Mutating a minibinder against a GYD domain-containing protein

The surface this binder covers on its target, a GYD domain-containing protein, is a largely hydrophobic stretch of beta sheet, an adjoining loop and a helix with charged residues along its side. The binder has 63 residues, folded into three strands and two helices. All structures and binding effects described here come from computation, not from measurement.

Target sequence: MGTYILISKLTPDGRKTIKERPGRIKEVDMELEKMGVKVLEQYATLGPYDFVNIVEAPDNETIGKVSVDLCSRGTVEIMTLAAISVDRFISALKSGKKSKPMSKPKKAKAAKPKSKRKR

Starting binder sequence: GIVNFAIAVHPKDKKKKDAEVFVKEFTKEEFEKYISSKKFLKYLEELEKRAKKNGYRVLLAFN

Computed backbone of the complex, before any changes:
């Protein structure tokens, strides 16, 4: 089970559809649920994108198939990003620093190697 | 290669309707420098603290 951010831009056909049938937005949400993608949040946005969705899906394959299916309809373009919570990301960064002890007695990848990383 | 990066701040409370999503494109080299910097880590820590206090979740994502 993973969390994903879908950043979407409507095509001209998609904008026409939404203008004529705004209820279509909820119909698509229900279609996603039937395909195993749970919509946690949905926002209409201002700027270069039209919608941002935060969703859950079982795996990358499922969300990828859904994205292809939605995009193939010609109404939307979707950028799909796998997401993690910031607290987990911070923990991962700190754990990596810990697993490469530092004072850097050995020039390995450390959180803040003096030289290098080369390392 | 291009890395698409996003940070989303969204409310835990379903009655709230506000969210912010920031999206940026990086080259792979730029991305690696950005996410490994102390400035970025400090920014994330402060953002998470403020978000948690105010009832928000913070997600980050990239491809």
């Amino acid at each position: 089970m993973g969390t994903y951010i879908l950043i979407s831009k409507l095509t001209p056909d998609g904008r026409k559809t939404i203008k004529e049938r705004p209820g279509r937005i909820k119909e698509v949400d229900m279609e996603l649920e039937k395909m195993g993608v749970k919509v946690l949040e949905q926002y209409a946005t201002l700027g270069p994108y039209d919608f941002v969705n935060i969703v859950e899906a079982p795996d990358n394959e499922t969300i990828g198939k859904v994205s292809v299916d939605l995009c193939s309809r010609g109404t939307v373009e979707i950028m799909t990003l796998a997401a993690i919570s910031v607290d987990r990301f911070i923990s991962a960064l700190k754990s990596g620093k810990k697993s490469k002890p530092m004072s850097k007695p050995k020039k390995a990848k450390a959180a803040k190697p003096k030289s290098k990383r080369k390392r | 290669g291009i890395v698409n990066f996003a940070i989303a701040v969204h409310p835990k409370d379903k009655k709230k309707k506000d969210a912010e999503v920031f999206v940026k494109e990086f080259t792979k080299e730029e991305f690696e420098k950005y996410i490994s910097s102390k400035k970025f880590l400090k920014y994330l820590e402060e953002l998470e603290k403020r978000a948690k206090k105010n009832g928000y979740r913070v997600l980050l994502a990239f491809n």

At the start, the binder's third strand makes backbone hydrogen bonds with the target's I84 and V86. Its second helix lies against the target's V86, F89 and I90, while its first two strands reach over the sheet. Mutations always refer to the binder, and each mutant is made from, and compared with, the best design so far.

A8R+K14F+L60F is predicted to bind much more weakly than the starting design. No reliable complex emerges, so there are no new contacts to inspect. Originally, binder A8 grazes the target's I5, K14 hydrogen bonds to the backbone of target L40, and L60 rests against target V86 and F89. Larger side chains at 8 or 60 may crowd the interface, but the three mutations cannot be separated.

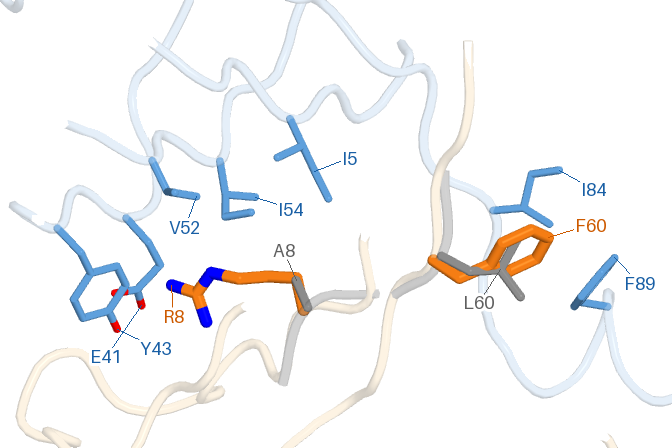
L60F and A8R near target I5, I54, I84 and F89, with old side chains in gray, new ones in orange and target residues in blue. In every panel, a dashed line is a polar contact in that particular model; the text goes by what most predictions agree on, which may be fewer bonds.

L60V is predicted to bind much more tightly, and becomes the best design so far. On the third strand, valine keeps leucine's backbone hydrogen bond with target I84 and its contacts with V86 and F89. The binder resettles, bringing its F40, E48 and S37 against the target's F89, V86 and M102, respectively. Valine is shorter and well suited to strands, which plausibly lets the neighboring helix sit more snugly.

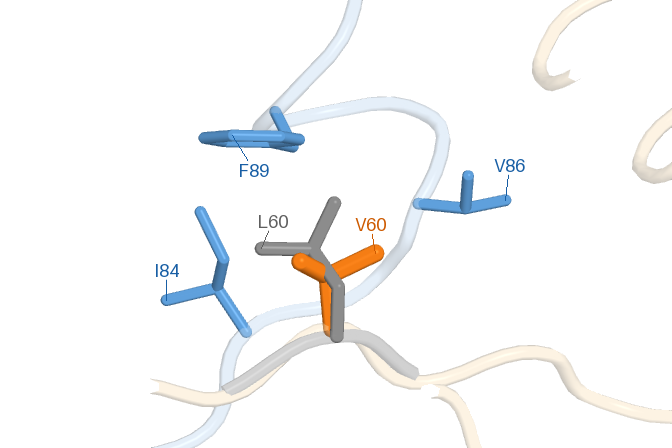
L60V beside target I84, V86 and F89, with the old binder overlaid on the new pose.

N4L is predicted to be tolerated, with no clear gain, and is not kept. On the first strand, asparagine touches the target's M79, whereas leucine also reaches I7 and L81. That looks like a good hydrophobic match, but losses elsewhere may offset it, including a backbone hydrogen bond between binder F62 and target A82.

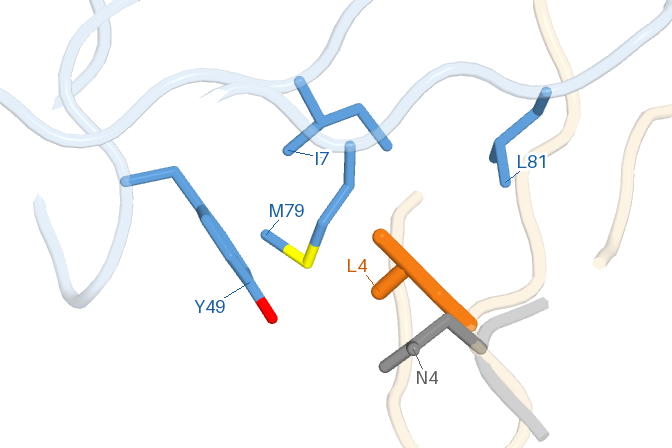
N4L among target I7, Y49, M79 and L81.

A19K leaves predicted binding about the same. The lysine preserves this loop position's contact with target Y43 and adds a salt bridge to E41, while the bond from binder F62 to target A82 is lost. Exposed salt bridges compete with water and often add little. Alanine stays.

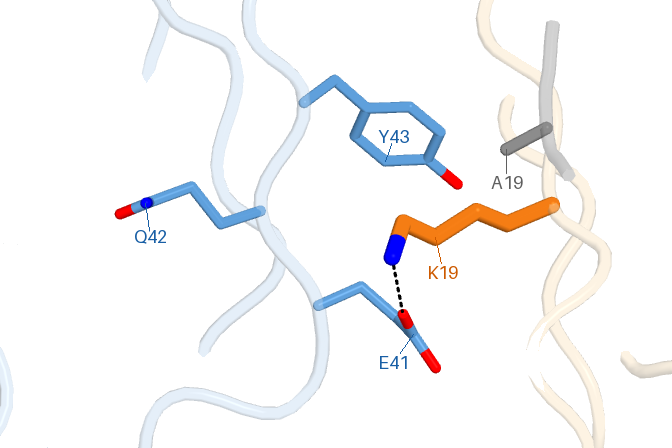
A19K next to target E41, Q42 and Y43.

K33F+Y34V+A61L is predicted to be severely damaging. The model finds no dependable placement for this mutant. Binder K33 and Y34, in the first helix, had lain by S103 and P105 in the target's tail, and A61 sat among target I5, L81 and A83. Leucine may overfill that space, though the helix mutations could also be responsible.

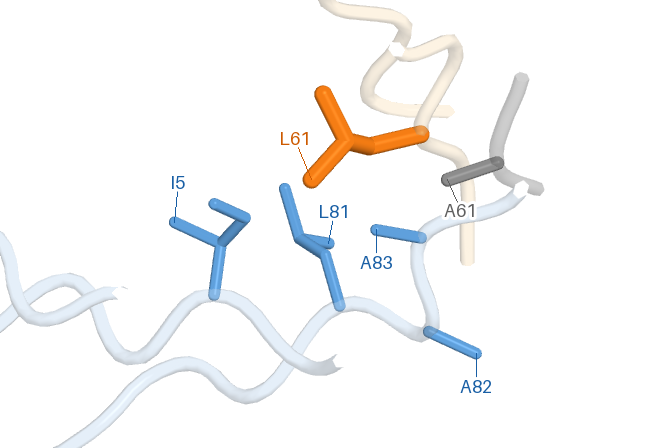
A61L with target I5, L81, A82 and A83.

D18L+V60L is predicted to bind much more weakly. The new loop leucine at 18 reaches target Y43, where aspartate had no lasting partner. Leucine at 60 still meets target F89 but loses V86, and binder E48 parts from target V86 and I90. Since this mutant undoes the advantageous L60V, position 60 is the likely cause.

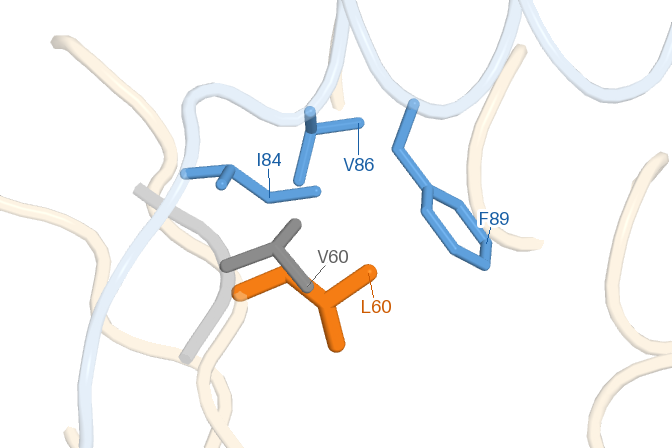
V60L against target I84, V86 and F89.

K33R+E45Q is predicted to be neutral and is set aside. Arginine at 33 gives up a faint contact with target S103. In the second helix, glutamine at 45 still leans on target I90 but cannot form glutamate's salt bridge with K94, suggesting that this charge pair is dispensable.

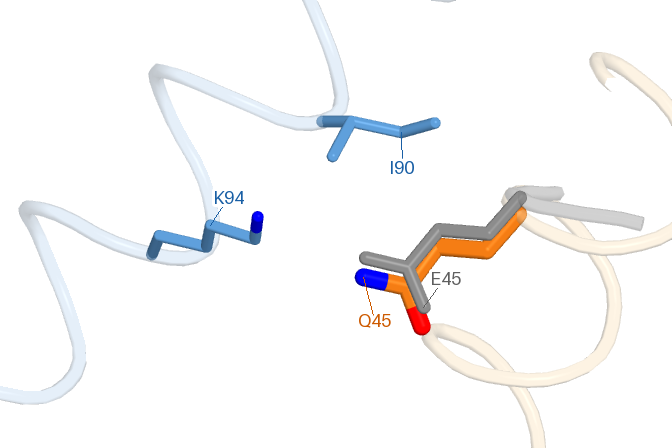
E45Q near target I90 and K94.

With I35S+E48L, the binder is predicted to bind more weakly. Leucine at 48 removes a negative charge close to the target's D87, which should help, but loses contact with I90. In the first helix, isoleucine at 35 had brushed target F89 and L93, and serine brushes only L93. Thinner contact with the target helix may outweigh the relief from repulsion.

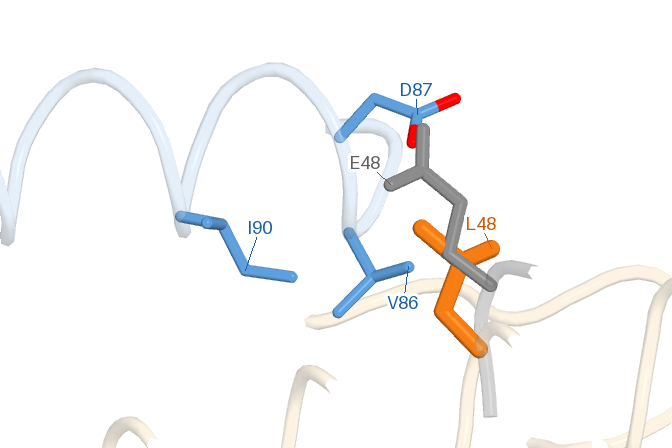
E48L alongside target V86, D87 and I90.

N4D makes little predicted difference and is not carried forward. Aspartate touches target M79 just as asparagine does, and a shift in the binder lets its K14 pair with target E41. With asparagine, leucine and aspartate all faring alike, position 4 appears permissive.

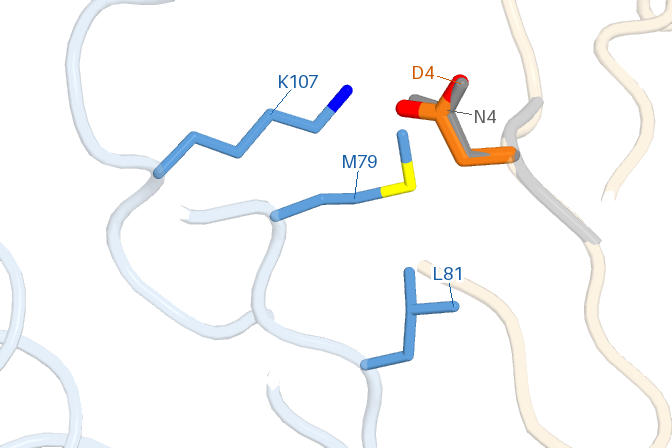
N4D near target M79, L81 and K107, with the old binder overlaid on the new pose.

For K14R+F26Y+E45F, the prediction is much weaker binding. The loop arginine at 14 gains a hydrogen bond to the backbone of target L40 and a salt bridge with E41, while strand position 26 has no persistent partner either way. Phenylalanine at 45 loses the bridge to target K94 and only skims I90, and binder E48 withdraws from target D87 and I90. Because glutamine at 45 was tolerated, disturbed helix packing is a likelier explanation than the missing bridge.

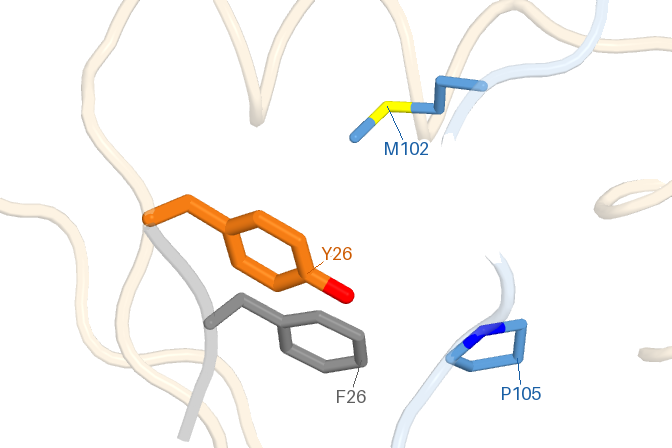
F26Y with target M102 and P105.

D18L on its own is predicted to be tolerated, without any benefit that would keep it. Neither aspartate nor leucine holds a consistent target contact here. This supports the reading that V60L did the harm when the two were combined.

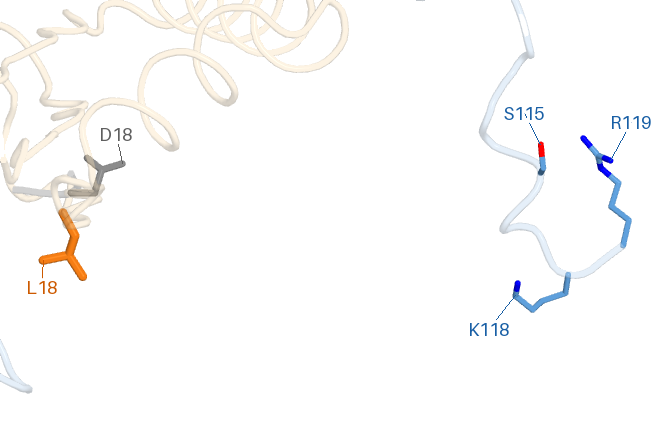
D18L with target S115, K118 and R119.

L44F+E48M is predicted to be highly damaging, and yields no trustworthy complex. Both positions are on the second helix, where L44 had nestled against target V86, F89 and I90, and E48 against V86, D87 and I90. An aromatic ring may be too bulky at 44, but methionine's share of the effect is unknown.

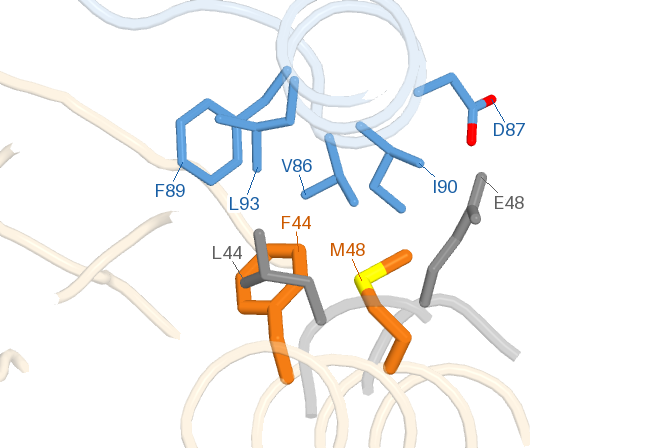
L44F and E48M facing target V86, D87, F89, I90 and L93.

E30Q+L44P is predicted to bind much more weakly, with the binder's position left unresolved. Binder E30, in the first helix, had no regular target partner. Proline lacks the backbone NH that a helix needs for hydrogen bonding, so at 44 it probably distorts the segment facing target V86, F89 and I90.

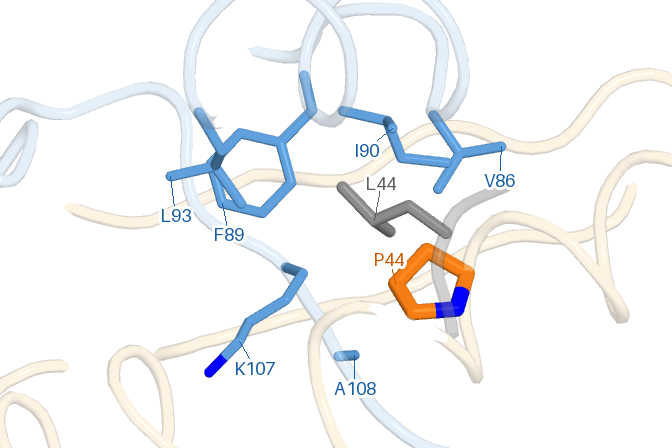
L44P with target V86, F89, I90 and L93.

E20F+K33R is predicted to bind about as well as the best design so far, which stays unchanged. Position 20, on the second strand, loses its contact with target K114, and position 33 its light touch on S103. These contacts with the target's lysine-rich tail seem to matter little.

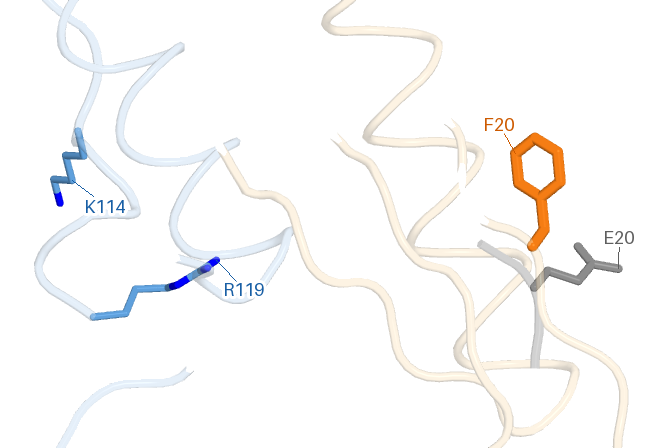
E20F with target K114 and R119.

N4L+H10F+E48D is predicted to be advantageous, and becomes the best design so far. Leucine at 4 extends from target M79 to I7 and L81. Also on the first strand, phenylalanine at 10 keeps histidine's contact with target I54 and adds E41. The shorter aspartate at 48 retains target V86 and lets go of I90, with its charge still near D87. Elsewhere, binder E25 gains a hydrogen bond to target Y49. Better coverage of the sheet could explain the gain, but N4L alone was neutral and neither of the other mutations is isolated.

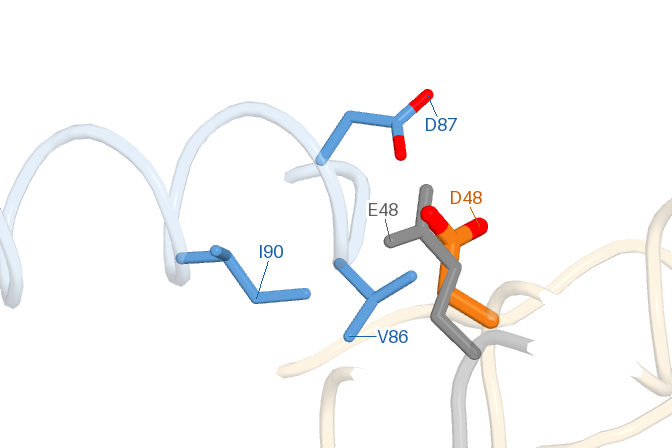
E48D beside target V86, D87 and I90.

K17R+A19G is predicted to bind more tightly, and both loop mutations are carried forward. Neither lysine nor arginine at 17 has a stable target contact, and glycine at 19 touches target Y43 less than alanine did. The contacts do not explain the result, although glycine may let the loop adopt a more comfortable shape as the binder shifts.

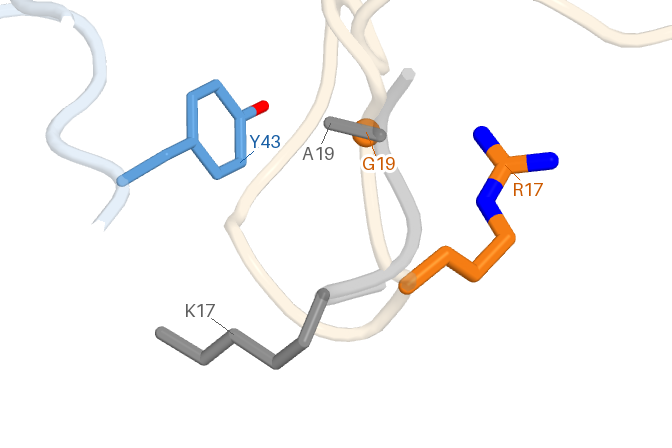
A19G and K17R with target Y43.

L59H+F62N is predicted to be damaging. Leucine at 59 touched target A83, and histidine adds T3, I84 and S85. However, asparagine at 62 gives up phenylalanine's contact with target F89 and only grazes L81, while binder A61 and N63 lose target I5 and L81, respectively. Two more polar side chains on the third strand seem a poor trade for that hydrophobic packing.

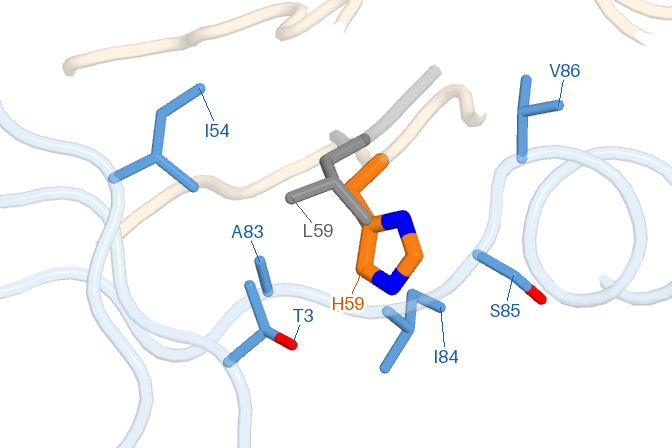
L59H among target T3, I54, A83, I84, S85 and V86.

F10L+A61S is predicted to bind far more weakly. Leucine at 10 keeps target I54 but no longer reaches E41, and binder A8 loses I54. Serine at 61 stays against target L81 and A83 but loses I5. A hydroxyl is probably unwelcome in that greasy spot, though the loss of the aromatic ring at 10 may matter as much.

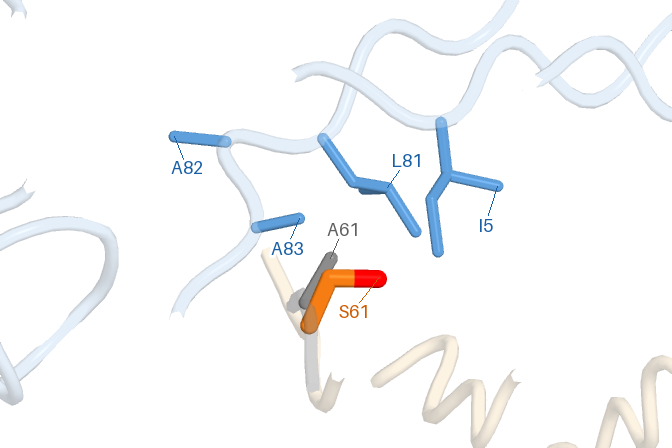
A61S with target I5, L81, A82 and A83.

L44A+V58A is predicted to be tolerated, with no clear improvement, so it is not adopted. Alanine at 44 loses target V86 and F89 but keeps I90, and binder I35 now meets F89, perhaps compensating. On the third strand, alanine at 58 preserves both the backbone hydrogen bond and the contact with target V86. Position 44 thus seems to accept a smaller residue, despite leucine's central placement.

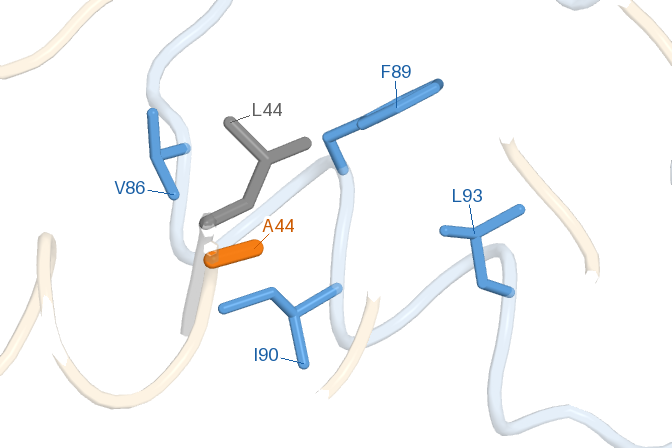
L44A facing target V86, F89, I90 and L93.

The best design overall carries N4L+H10F+K17R+A19G+E48D+L60V. It is predicted to bind much more tightly than the start, with a confidently modelled interface.

Final binder sequence: GIVLFAIAVFPKDKKKRDGEVFVKEFTKEEFEKYISSKKFLKYLEELDKRAKKNGYRVLVAFN

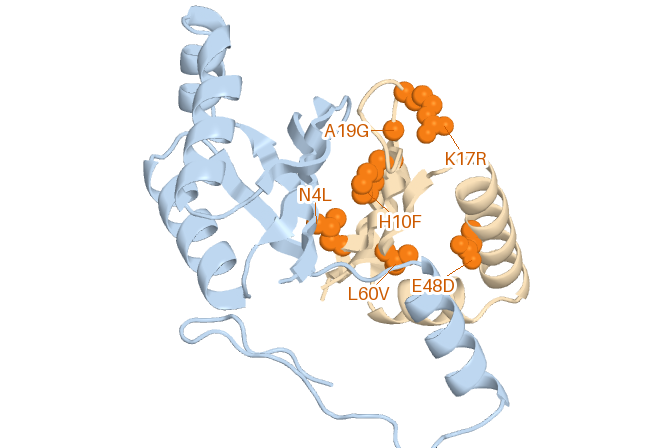
The final complex, with the target in pale blue, the binder in pale orange and the side chains that differ from the start as orange spheres.

For this target, the predictions favor a binder strand that hydrogen bonds to the backbone of the target's I84 and V86 through positions 60 and 58, with compact hydrophobic side chains. Valine over leucine at 60 is the best-supported preference. Mutant combinations also point toward alanine at 61, facing target I5, L81 and A83, and phenylalanine at 62, facing F89. Over the sheet, the favored design puts phenylalanine at 10 against target E41 and I54, with valines at 21 and 23 and a permissive position 4. Its loop has arginine at 17 and glycine at 19, a pair whose benefit is unexplained.

Against the target's helix, the favored design uses hydrophobic residues at 35, 40, 41 and 44 to cover V86, F89, I90 and L93, and keeps an acid at 48 despite nearby D87. The predictions argue against proline in the binder's second helix and, less directly, against aromatic bulk at 44, 45 or 60, leucine or serine at 61, and polar replacements at 59 and 62 together. Extra salt bridges and contacts with the target's tail bring little predicted reward.